The surface this antibody Fv covers on the bacterial UPF0235 protein Deia_00987 is made mostly of loops, along with a few strand residues and the start of a helix.

The target sequence is: MKINVKIFPCSKKQNLEILKDIFGNEVYEVRVISVPEDGKANRELIEILSKHFNTPKSNITIKSGLSSRAKVVEIIN

The starting heavy and light chains are: VH: QVQLVQSGAEVKKPGASVKVSCKAFGYTFTDYGIHWVRQAPGQGLEWVGWIDPEDGKTNYAQKFQGRVTMTRDTSISTAYMELSRLRSDDTAVYYCARSSSDDPILDIWGQGTMVTVSS VL: DIQMTQSPSSVSASVGDRVTIACRASESIDNALNWYQQRPGKAPQLLIYAASYLKSGVPSRFSGSGSGTDFTLTINSLQPEDFATYYCQQDLDEPFTFGGGTKLEIK

All structures here are generated by a model, and their effects on binding are predicted, not measured. Numbering is sequential along each chain, and binder residues are marked heavy or light.

At the outset, heavy CDR-H3 lies against the target's P36 to N42, where a loop runs into the helix. Both chains meet the target loop carrying S67, S68 and R69, and the light chain also covers target K6, F8, C10 and V35. Each step mutates the best design so far.

Does the light A32M + light L92D variant gain or lose predicted affinity? It loses a great deal, and no reliable pose emerges. Light A32 originally grazes target R69, while light L92 rests against target K6 and F8. Methionine may crowd the first site, and aspartate is a poor partner for a phenyl ring, but either could be responsible. The starting design stays.

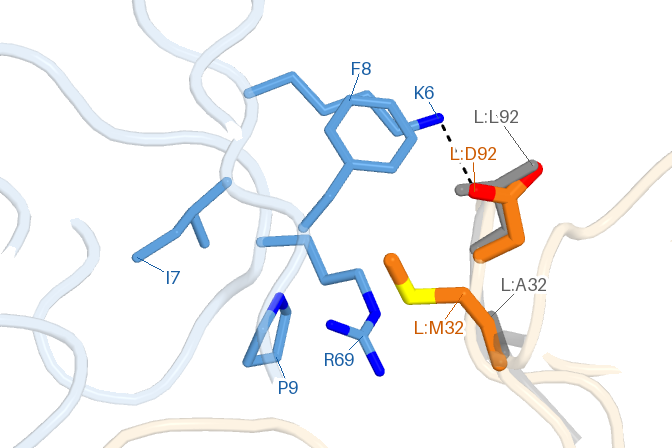
Light L92D and light A32M are shown near target K6, F8 and R69, with old side chains gray, new ones orange and target residues blue. Only one of the repeated predictions is pictured each time, with dashes for its possible hydrogen bonds; only those that persist from model to model count as bonds in the text.

Is modelled binding gained or reduced with heavy G33E? Reduced, so glycine stays. The backbone of heavy G33 hydrogen-bonds to target S67, whereas glutamate only leans on that serine, and heavy W50 loses its contact with target S68. A side chain here probably keeps the target loop from settling as closely.

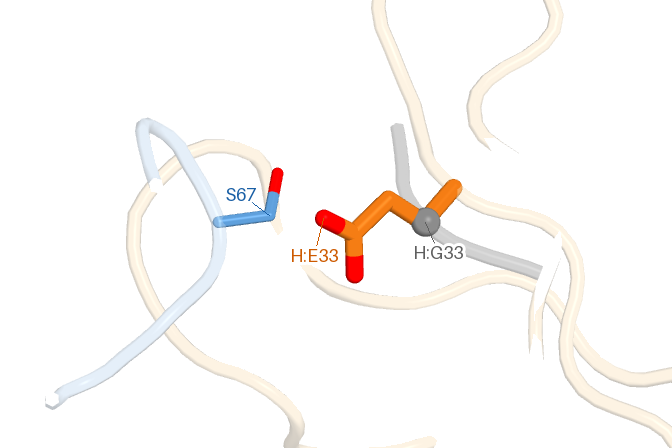
Heavy G33E is shown beside target S67.

Is heavy E54K + light Y53R expected to increase affinity? Yes, an increase is expected, and both mutations carry forward. In CDR-H2, heavy E54 has no steady partner, while lysine just reaches target L66. In CDR-L2, arginine takes over the tyrosine's packing against target C10 and V35. The added positive charge may matter, but these contacts do little to explain the gain or assign it to one mutation.

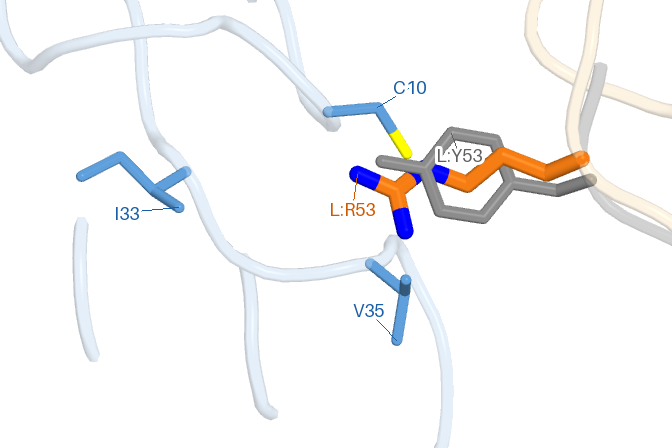
Light Y53R is shown with target C10, I33 and V35.

Does heavy W50S + heavy D102K gain or lose affinity in the model? It loses heavily, with no dependable pose, and is dropped. Heavy W50 lies against target S68, and heavy D102 hydrogen-bonds to the target backbone from G39 to N42. The first turn of a helix exposes NH groups that welcome a carboxylate, so lysine is likely a poor match. Losing the tryptophan ring may add to the cost.

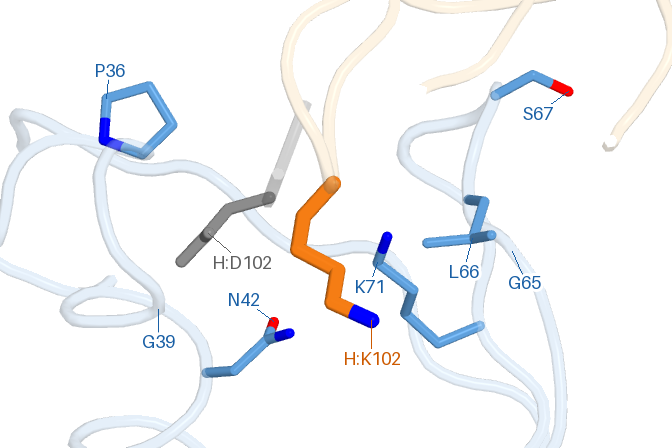
Heavy D102K is shown among target P36, G39, N42 and K71.

Is predicted binding gained or reduced with heavy Y32H + heavy S101T? Gained, and the pair joins the best design so far. Histidine brushes target S67 just as tyrosine does. Threonine keeps the serine's hydrogen bonds to the backbone of target D38 and G39, and its own backbone now bonds to that of target S67. Its branched side chain may steady CDR-H3, though neither mutation is tested alone.

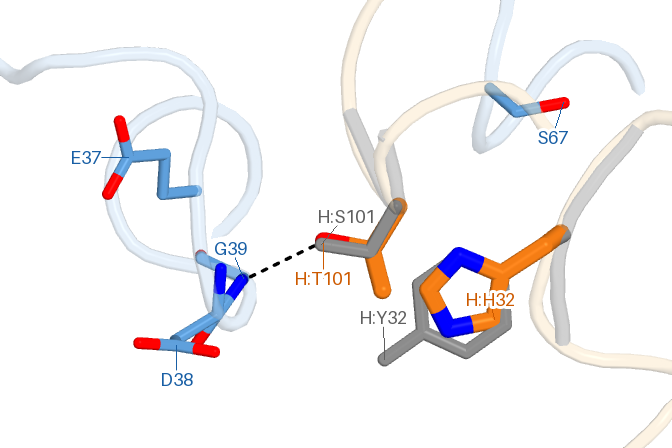
Heavy S101T and heavy Y32H are shown with target D38, G39 and S67.

Should we expect heavy S99H + light A32Y to raise affinity? No; a large decrease is expected, and neither is kept. Heavy S99 and light A32 are small residues that lightly touch target S67 and R69, respectively. With rings in their place, the model cannot position the antibody with confidence. Crowding is a plausible cause, since a faint contact need not mean spare room.

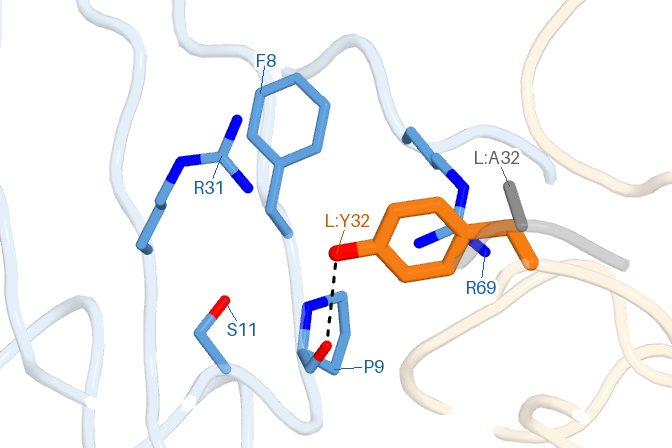
Light A32Y is shown near target F8, P9, R31 and R69.

Does heavy S99A on its own gain or lose computed affinity? It loses affinity, so serine remains. Both residues only skim target S67, and the contacts leave the loss unexplained. The hydroxyl may help shape CDR-H3.

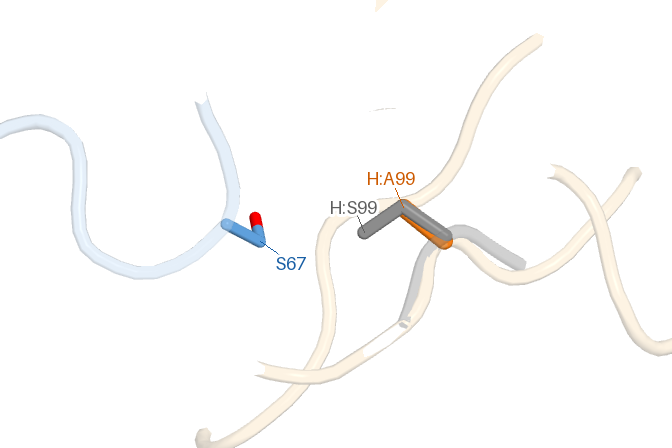
Heavy S99A is shown next to target S67.

Is binding predicted to be gained or reduced with heavy D103G? Gained, and the glycine carries forward. Heavy D103 packs against target P36 and R69 and forms a salt bridge with the latter, while glycine only grazes target P36 and L66 to S68.

The neighbours adjust: heavy P104 shifts from target S68 to R69, light Y49 picks up target V35, and heavy D102 gains packing against target E37 while losing a hydrogen bond to target K71. Perhaps the better fit outweighs the lost salt bridge, especially as target R69 still pairs with light D91.

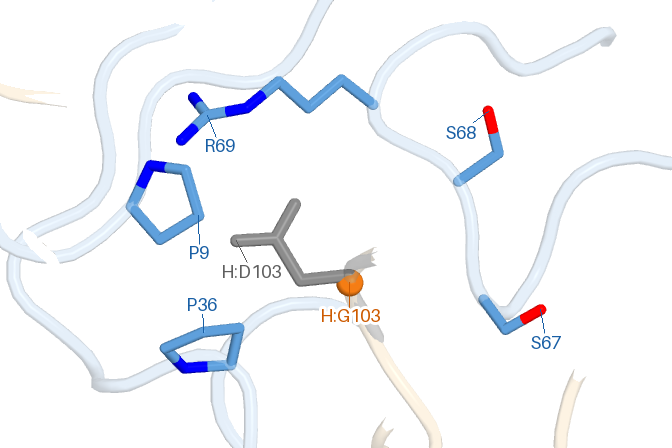
Heavy D103G is shown with target P36, S67, S68 and R69.

Is heavy T101L + light A50M expected to strengthen binding? No; a steep drop is expected, and the pair is discarded. Leucine touches target D38 and G39 but has no hydroxyl to bond with them, and the backbone bond to target S67 goes too. Methionine extends the alanine's contact with target C10 to P9 and P36, apparently at its neighbours' expense: light N31 loses its bond to target P9, and light Y49 its packing against target V35 and P36. A new bond from heavy S99 to target S67 does not compensate.

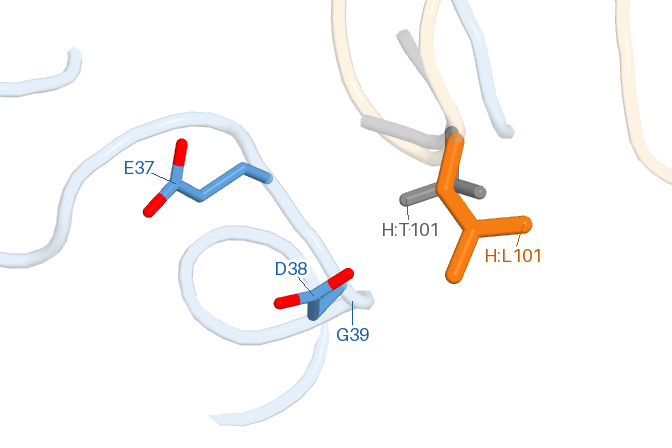
Heavy T101L is shown beside target E37, D38 and G39.

Does the heavy H32Q + light L92W variant gain or lose predicted affinity? It loses by a wide margin and is set aside. Glutamine, like histidine, hardly touches target S67, although that serine trades its backbone bond with heavy T101 for a bond to heavy S99. Tryptophan keeps the leucine's backbone bond to target K6 and contact with F8, but no longer packs against K6. Leucine may fit that spot better, though the two effects cannot be separated.

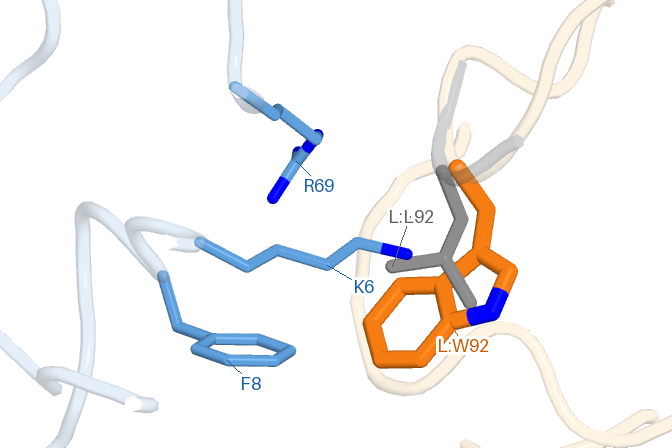
Light L92W is shown with target K6, F8 and R69.

Is modelled binding gained or reduced with heavy G33H + light Y49K? Reduced, so the best design so far stands. Like glutamate earlier, histidine replaces the glycine's hydrogen bond to target S67 with packing, and heavy W50 leaves target S68. Heavy D31, S100 and T101 make new backbone bonds to target S67, suggesting a shifted loop. Lysine forms a salt bridge with target E37 in place of the tyrosine's hydrogen bond, but gives up the ring's contact with target V35 and P36.

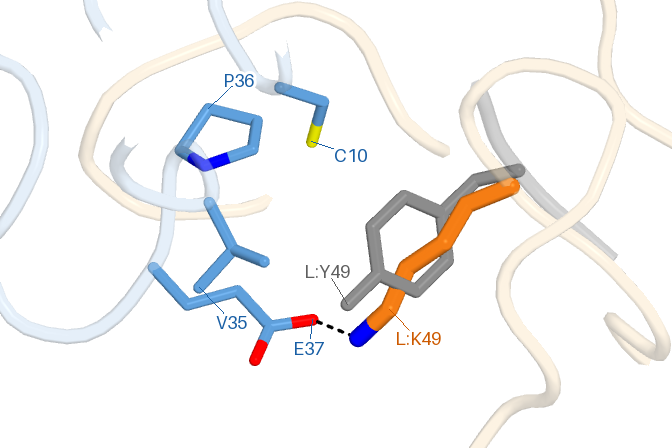
Light Y49K is shown near target V35, P36 and E37.

Is heavy T101V + heavy D102Y expected to increase affinity? No; a large decrease is expected, no trustworthy pose is found, and both are dropped. The original residues together hydrogen-bond to the target backbone from E37 to N42. Valine removes the hydroxyl, and tyrosine replaces the compact carboxylate with a bulky ring, which probably undoes that network.

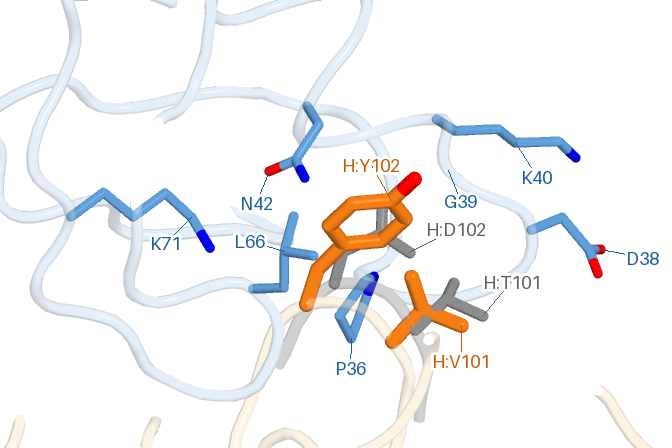
Heavy D102Y and heavy T101V are shown with target D38, G39, K40 and N42.

Does heavy P104Y gain or lose affinity in the model? It loses sharply, so proline stays. Proline rests against target R69, while tyrosine also reaches target P9, P36 and S68, and other heavy residues gain contacts with target S67. However, heavy T101 loses its backbone bond to target S67, and heavy D102 loses its packing against target E37 and its bond to the N42 backbone. The extra contact seems to come at the price of displacing CDR-H3.

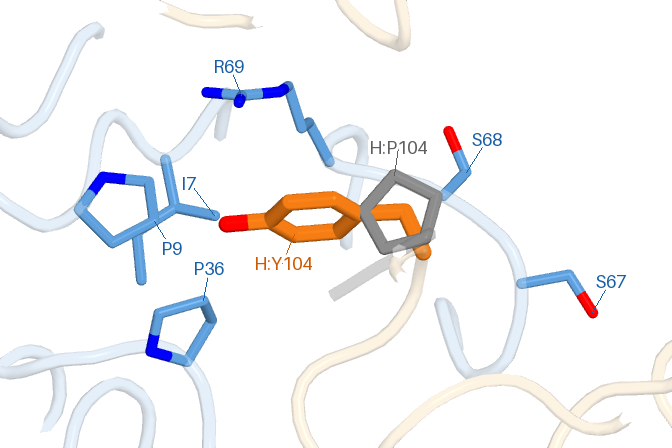
Heavy P104Y is shown among target P9, P36, S68 and R69.

Is computed binding gained or reduced with heavy T101V + light D91T? Greatly reduced, and neither is retained. Valine keeps the backbone bond to target S67 and adds one to N42, but loses the threonine's bonds to target D38 and G39. Light D91 has a salt bridge and a backbone bond to target R69, which its replacement scarcely touches. With heavy D103 already gone, this removes that arginine's remaining salt bridge. Either loss could account for the drop.

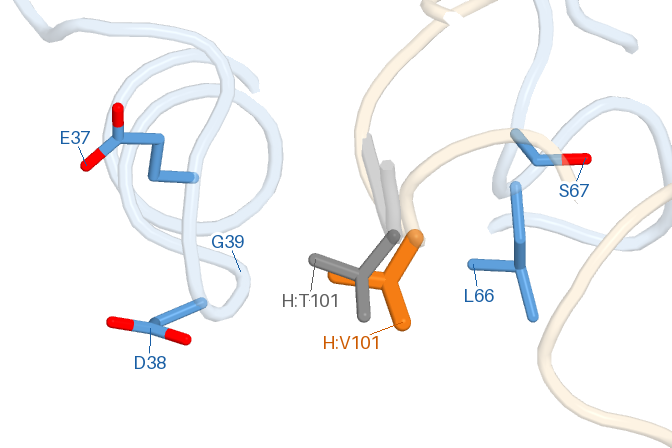
Heavy T101V is shown with target D38, G39 and S67.

Should we expect heavy D52T to improve affinity? No; a decrease is expected, and aspartate stays. This CDR-H2 residue just reaches target G65, whereas threonine makes no steady contact. So faint a difference does not explain the result.

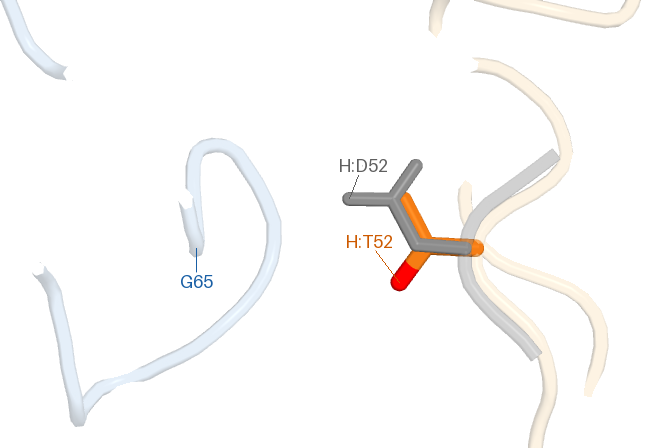
Heavy D52T is shown near target G65.

Does the heavy K54D + light Y49R variant gain or lose predicted affinity? It loses affinity and is not kept. Heavy K54 by now lies against target L66, a contact the shorter aspartate lacks. Arginine, like lysine before it, forms a salt bridge with target E37 but forfeits the tyrosine's packing against target V35 and P36. Light R53 also leaves target V35. The charge pair seems not to repay the lost nonpolar contact.

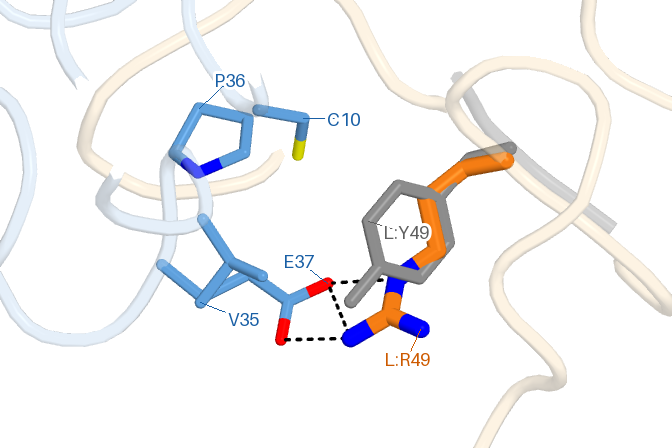
Light Y49R is shown with target C10, V35, P36 and E37.

The best design overall carries heavy Y32H + heavy E54K + heavy S101T + heavy D103G + light Y53R, and is predicted to bind far better than the start, with a confidently modelled interface.

Its sequence is: VH: QVQLVQSGAEVKKPGASVKVSCKAFGYTFTDHGIHWVRQAPGQGLEWVGWIDPKDGKTNYAQKFQGRVTMTRDTSISTAYMELSRLRSDDTAVYYCARSSTDGPILDIWGQGTMVTVSS VL: DIQMTQSPSSVSASVGDRVTIACRASESIDNALNWYQQRPGKAPQLLIYAASRLKSGVPSRFSGSGSGTDFTLTINSLQPEDFATYYCQQDLDEPFTFGGGTKLEIK

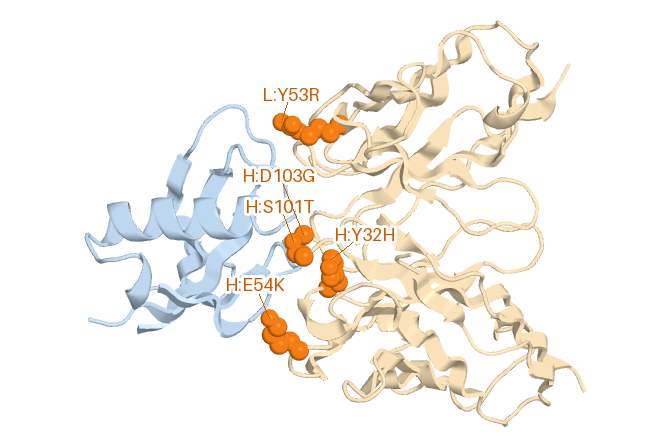
The whole final complex is shown with the target pale blue, the binder pale orange and the side chains that differ from the start as orange spheres.

What does this target want from a binder? The predictions favor short polar side chains against its backbone from E37 to N42: threonine at heavy 101 and aspartate at heavy 102, followed by glycine at heavy 103 and proline at heavy 104. Along target G65 to S68, they favor glycine at heavy 33, serine at heavy 99 and aspartate at heavy 52.

Evidence from paired mutations is less direct, but it supports aspartate at light 91 for target R69, leucine at light 92 for target K6 and F8, tyrosine at light 49 for target V35 to E37, and long basic side chains at heavy 54 and light 53. The predictions argue against enlarging small residues such as heavy G33 and light A32, removing the polar groups that bond to the target's backbone, and pursuing a salt bridge at the expense of a close fit.